The starting design was a 68-residue minibinder that laid two helices against a largely helical surface of an animal profilin, an actin-binding protein.

Target sequence: MSWDSYIDNLLAQAKDATGNCHADKACIIGLDGGAPWTSAGHACAVKLQPEECTKIANCFKNKDFTSFMSSGIHAEGEKYQFLREEDGKLVLGKKKDHGAITIQASKTALVIGHTKEGGQQGNTNKAVAVIAEYLESLGM

Starting binder sequence: QSESEEIRELAEKIFNLIFELQKKLGGEGEDEIRRLFRELIKAVKKGDKEALLELQKEIEKLLKEAKQ

All structures were computed, and each effect on binding was a prediction from the modelled interface, not a measurement.

On the binder's first helix, Phe15 rested against target Tyr6, Asn9 and Tyr134, and Asn16 against target Met1. Further along, Phe19 met target Asp8 and Asn9, and Gln22 met target Ala12 and Gln13.

On the second helix, Phe37, Leu40 and Ile41 together covered target Gln13, Val130, Glu133 and Tyr134, while Val44 and Lys45 reached target Ser137. Binder Arg38 formed a salt bridge with target Glu133, and binder Arg34 lay against target Lys126, another positive side chain.

## Candidate 1: F15W, G27V, V44Y

The variant with F15W, G27V and V44Y was predicted to bind far less tightly than the starting design. It could not be placed reliably on profilin, so its new contacts were unknown. Tryptophan may have been too large for the space among target Tyr6, Asn9 and Tyr134, but the other substitutions also added bulk, near target Asp16 and Ser137.

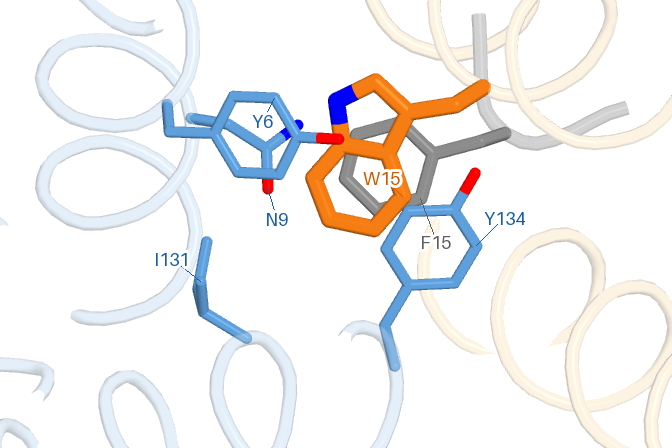
F15W beside target Tyr6, Asn9, Ile131 and Tyr134, with the old side chain gray, the new one orange and target residues blue. Here and below, any dashes link polar atoms that lie close in one sampled model; only those that persist from model to model count as bonds in the text.

## Candidate 2: A11K, F15I, E30R

The computed verdict on A11K, F15I and E30R was strongly affinity-reducing. No dependable binding arrangement emerged. Isoleucine removed the ring that had met target Tyr6 and Tyr134, lysine put a charge near target Leu138, and arginine reversed one near target Lys15. Any of these could have contributed.

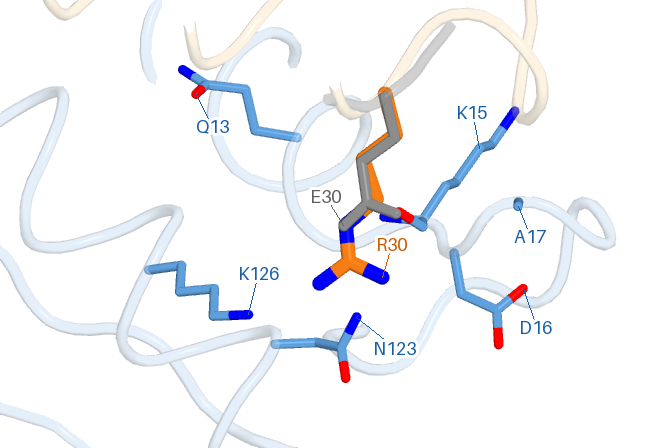
E30R laid onto the earlier design's pose, near target Lys15, Asp16, Ala17 and Asn123.

## Candidate 3: E12P, F37M

With E12P and F37M, the binder lost much of its predicted affinity. Binder Glu12 had only grazed target Tyr134, Phe37 had leaned on target Gln13 and Val130, and the new placement was uncertain. Proline lacks the backbone hydrogen needed in mid-helix, so distortion of the first helix was a plausible cause.

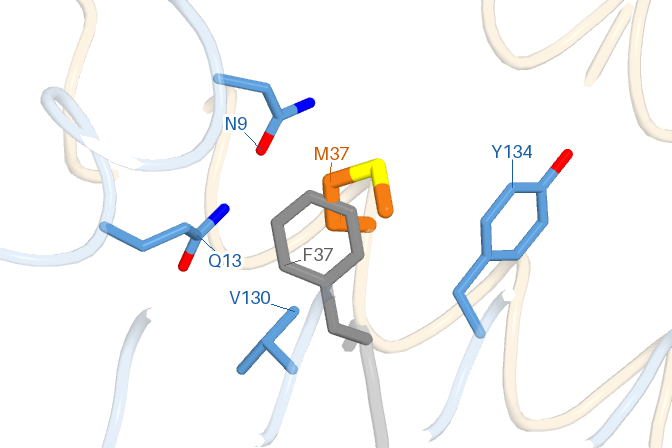
F37M among target Asn9, Gln13, Val130 and Tyr134.

## Candidate 4: N16I, F37K

Introduced into the binder, N16I and F37K severely compromised the modelled affinity. The complex was too uncertain to show what replaced the contact between binder Asn16 and target Met1. Lysine at position 37 may have been costly, since a charge tucked against nonpolar target Val130 would have to shed water.

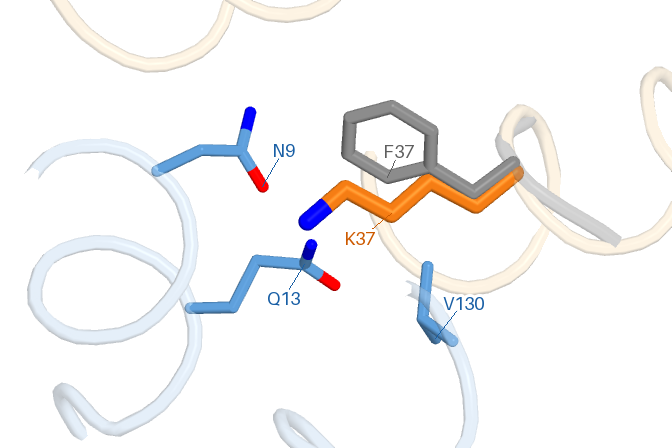
F37K laid onto the earlier design's pose, with target Asn9, Gln13 and Val130.

## Candidate 5: N16E, F37Y, I41F

In silico, N16E, F37Y and I41F lowered affinity sharply, and the starting design stayed in place. Binder Ile41 had fitted against target Val130, Glu133 and Tyr134. A phenyl ring there might have altered how the helix sat, although no trustworthy pose was available to show it.

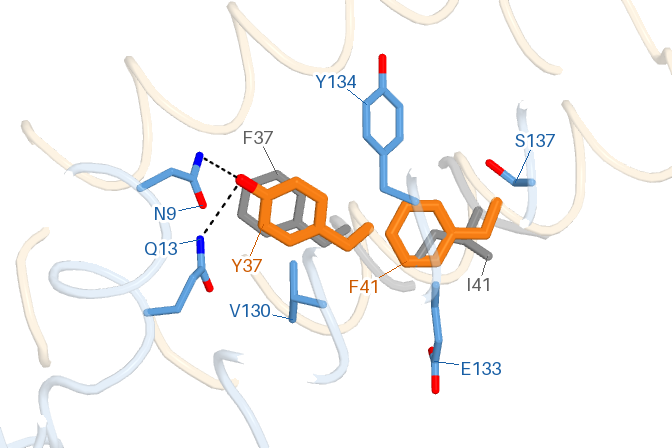
I41F and F37Y facing target Gln13, Val130, Glu133 and Tyr134.

## Candidate 6: R8I, R34F, V44T

The variant with R8I, R34F and V44T was expected to bind more tightly than the starting design. Binder Ile8 settled against target Leu138, which arginine had only brushed. Phe34 kept the contact with target Lys126, without the like charge, and also reached target Val130. Thr44 met target Ser137 as valine had, and binder Phe15 gained target Ile131.

Less repulsion and better nonpolar contact probably helped, though their shares could not be separated. All three substitutions were carried forward in the best design so far.

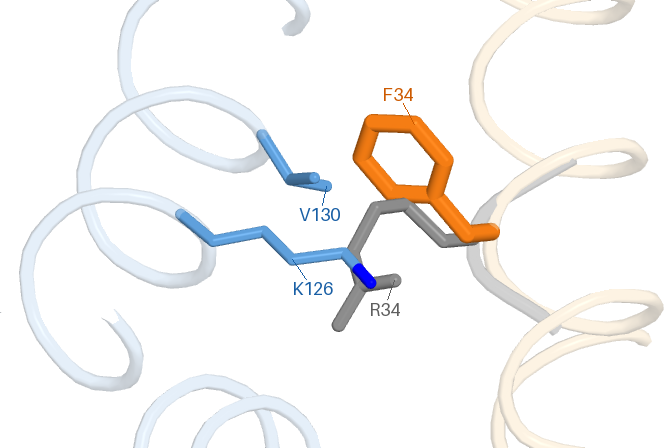
R34F beside target Lys126 and Val130.

## Candidate 7: E28Q, R38M, L40D

The prediction marked E28Q, R38M and L40D as strongly affinity-reducing against the best design so far. Binder Gln28 gained a hydrogen bond to the backbone of target Ala17, but Met38 gave up the salt bridge to target Glu133. Asp40 hardly reached target Tyr134, where leucine had packed, and binder Phe15 lost target Tyr6. The new bond apparently could not repay these losses.

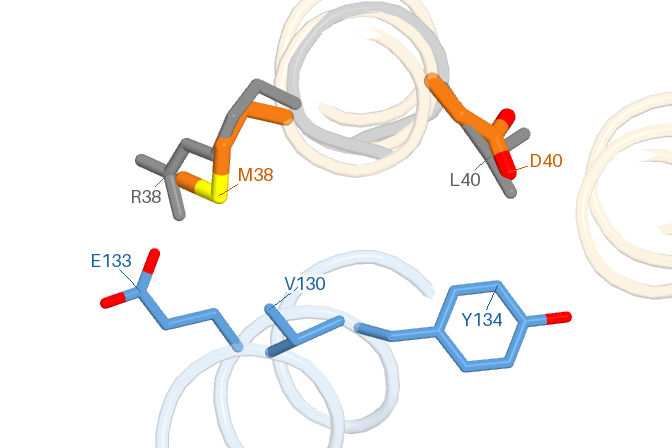
R38M and L40D with target Val130, Glu133 and Tyr134.

## Candidate 8: G27K, I41R

Carrying G27K and I41R, the binder lost a great deal of computed affinity. It found no convincing position on the target. Although arginine might in principle pair with target Glu133, it replaced a compact nonpolar side chain against target Tyr134. Losing the flexibility of binder Gly27 could also have mattered.

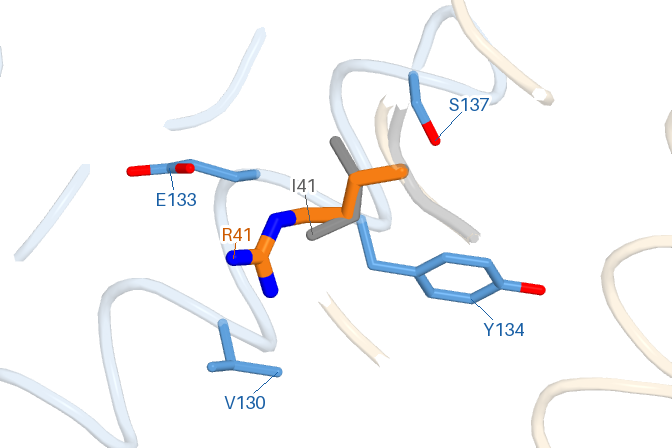
I41R laid onto the earlier design's pose, near target Val130, Glu133, Tyr134 and Ser137.

## Candidate 9: I8L, E30I, I41M

Once introduced, I8L, E30I and I41M left predicted affinity badly compromised. Binder Ile8 had met target Leu138, Glu30 had hydrogen-bonded to the backbone of target Ala17, and Ile41 had met target Glu133 and Tyr134. With no reliable new pose, contacts did not explain the loss. The changes at 8 and 41 kept nonpolar character, so shape may have mattered.

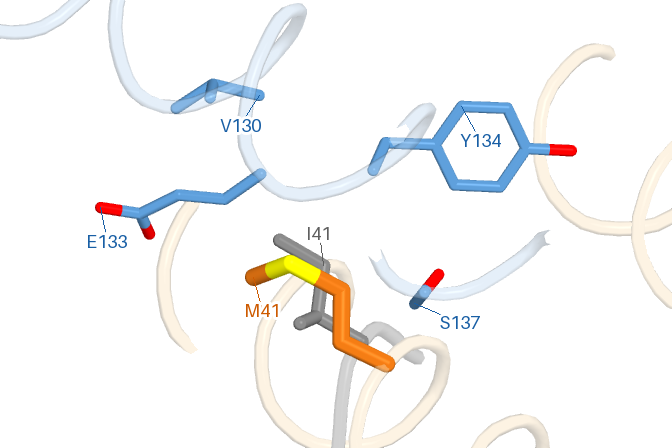
I41M beside target Val130, Glu133, Tyr134 and Ser137.

## Candidate 10: N16F, E28F

In silico, N16F and E28F lowered affinity relative to the best design so far. Binder Phe16 lay against target Met1, Ser5 and Tyr6, where asparagine had by then only skimmed Met1. However, Phe28 lost the faint contact with target Ala17, and binder Phe15 lost target Ile131. Extra packing at the edge may have come at the expense of the central fit.

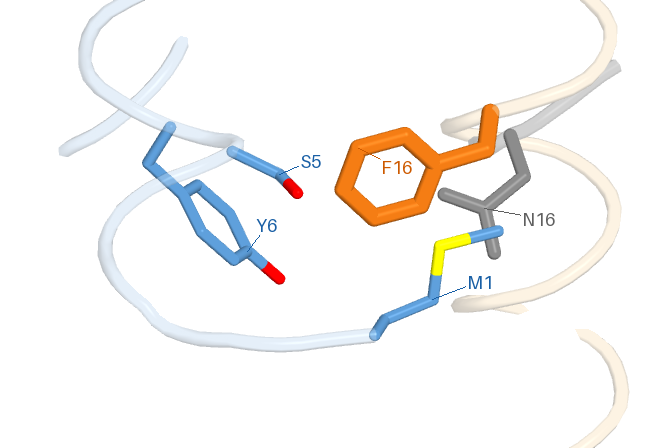
N16F with target Met1, Ser5 and Tyr6.

## Candidate 11: F34D, F37Q, I41S

The variant with F34D, F37Q and I41S was predicted to bind far less tightly than the best design so far. Its placement was unresolved. The original side chains had formed a nonpolar strip over target Val130 and Tyr134, and smaller polar replacements presumably left that face with little to gain by leaving water.

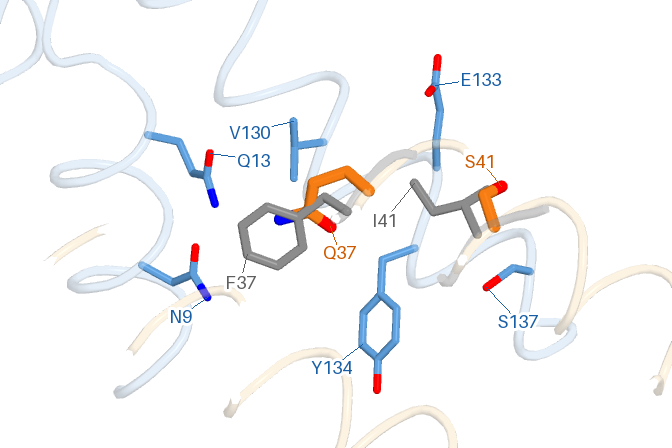
F37Q and I41S opposite target Gln13, Val130, Glu133 and Tyr134.

## Candidate 12: F19L, E30V, F37Y

Together, F19L, E30V and F37Y were computed to be affinity-neutral. Binder Tyr37 kept target Gln13 and Val130 and added a hydrogen bond to target Asn9. Leu19 held target Asn9 but lost Asp8, while Val30 stayed against target Asp16 without the bond to Ala17. Gains and losses may have cancelled, and none of the substitutions was kept.

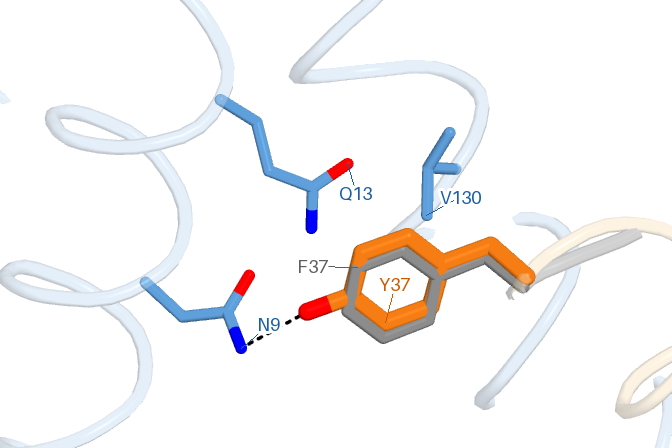
F37Y beside target Asn9, Gln13 and Val130.

## Candidate 13: F34K, R38P, I41S

The variant with F34K, R38P and I41S suffered a large loss of predicted affinity. No clear docking emerged, and each change offered a possible reason. Lysine restored a positive charge beside target Lys126, proline removed the partner of target Glu133 while threatening the helix, and serine offered little surface to target Tyr134.

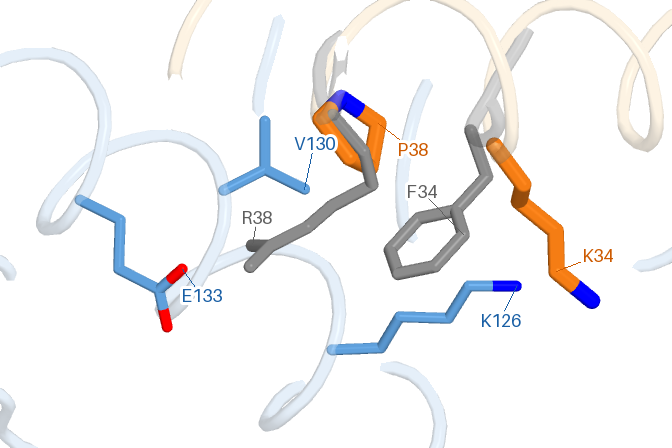
F34K and R38P laid onto the earlier design's pose, with target Lys126, Val130 and Glu133.

## Candidate 14: F19P, R38H, I41F

Introducing F19P, R38H and I41F greatly weakened the modelled affinity. Binder Phe41 did contact target Val130, Glu133 and Tyr134, and Phe15 gained a backbone hydrogen bond with target Asn9. Yet Pro19 made only glancing contacts, and His38 lost the salt bridge. Unchanged binder residues suffered too: Gln22 left target Ala12, and Phe34 left target Lys126 and Val130, suggesting that the helices had shifted.

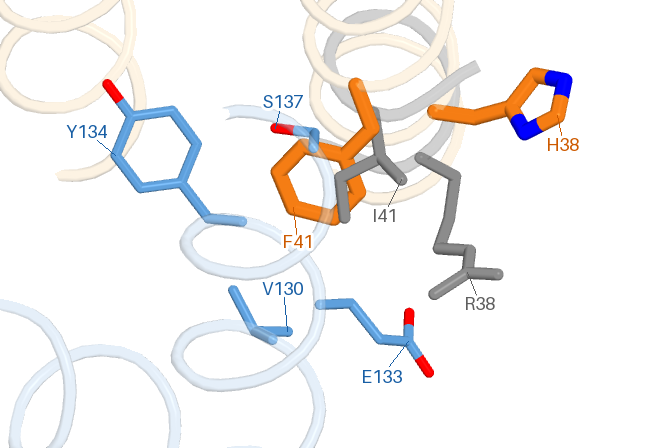
I41F and R38H near target Val130, Glu133, Tyr134 and Ser137.

## Candidate 15: Q22R, R38P, I41V

In silico, Q22R, R38P and I41V cut affinity steeply. The binder's position was again doubtful. Proline within the second helix was a likely culprit, but the candidate also replaced binder Gln22, which had hydrogen-bonded to target Gln13, and shortened the side chain against target Tyr134.

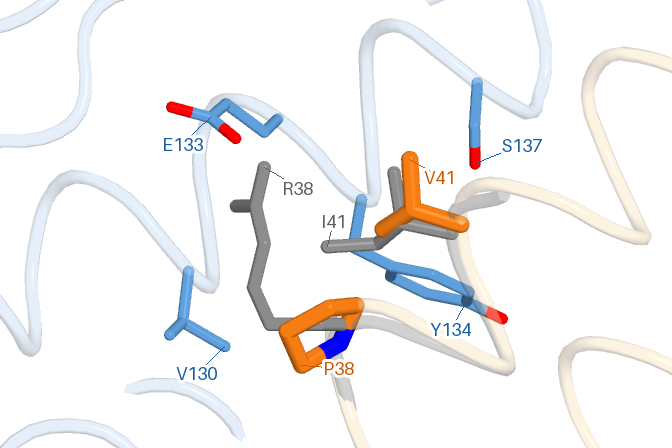
I41V and R38P laid onto the earlier design's pose, facing target Val130, Glu133 and Tyr134.

## Candidate 16: E30I, K45H

The variant with E30I and K45H was expected to bind more tightly than the best design so far. Binder Glu30 had touched target Asp16 and hydrogen-bonded to Ala17, whereas Ile30 simply nestled against Ala17. His45 touched target Ser137 more lightly than lysine had.

Removing a negative charge beside target Asp16 may have helped, though neither substitution was tested alone. Both were carried forward. Since E30I had also appeared in candidate 9, that loss now pointed toward I8L or I41M.

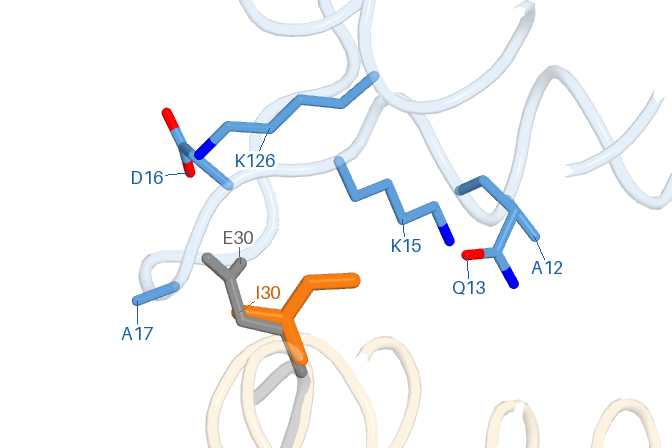
E30I near target Gln13, Lys15, Asp16 and Ala17.

## Candidate 17: F19Y, E28P, F37M

The computed verdict on F19Y, E28P and F37M was affinity-enhancing relative to the best design so far, and all three were kept. Binder Tyr19 retained target Asp8 and Asn9 and added Ala12. Met37 held target Val130 and exchanged Gln13 for Tyr134. Binder Ile33 picked up target Gln13, and Thr44 reached target Leu138. This broader packing may have produced the gain.

Pro28, like glutamate before it, only grazed target Ala17. It sat in the first turn of its helix, where proline is usually tolerated. The acceptance of F37M here also suggested that E12P had been the problem in candidate 3.

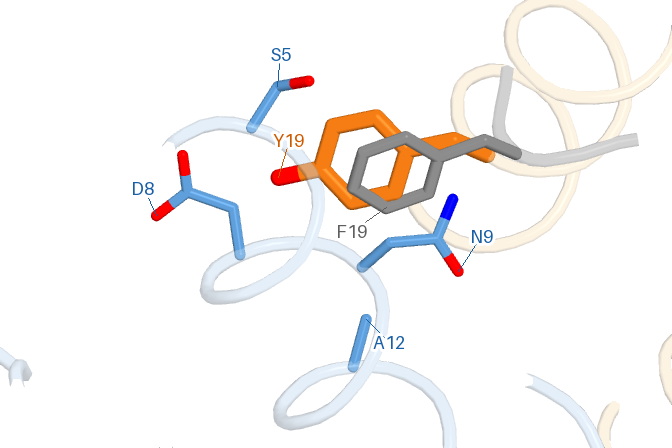
F19Y beside target Ser5, Asp8, Asn9 and Ala12.

## The resulting design

Candidate 17 was the best overall, with a confidently modelled interface and far better predicted binding than the start. It carried R8I, F19Y, E28P, E30I, R34F, F37M, V44T and K45H.

Final binder sequence: QSESEEIIELAEKIFNLIYELQKKLGGPGIDEIFRLMRELIKATHKGDKEALLELQKEIEKLLKEAKQ

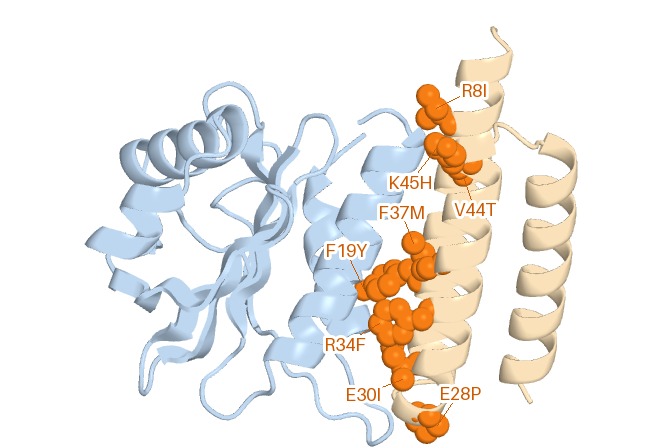
The final complex, with profilin pale blue, the binder pale orange and side chains that differ from the start as orange spheres.

## What the predictions favored

The predictions favored a nonpolar core over target Val130 and Tyr134, built from binder Phe15, Phe34, Met37, Leu40 and Ile41. Every candidate that replaced Phe15, Leu40 or Ile41 fared far worse, although always with other changes present. Position 37 accommodated phenylalanine, tyrosine or methionine in suitable company.

Around that core, the favored binder had isoleucines at 8 and 30, facing target Leu138 and Ala17, an aromatic ring at 19 over target Asp8 and Asn9, and a small side chain at 44. Hydrogen bonds came from binder Glu12 to target Tyr6 and Tyr134, and from binder Gln22 to the backbone of target Ala12. Keeping binder Arg38 also looked prudent, though its salt bridge was not among the final design's main contacts.

The features to avoid, as inferred from combined substitutions, were proline in mid-helix, positive charge beside target Lys126, charged or small polar side chains in the core, and any reshaping of binder Ile41.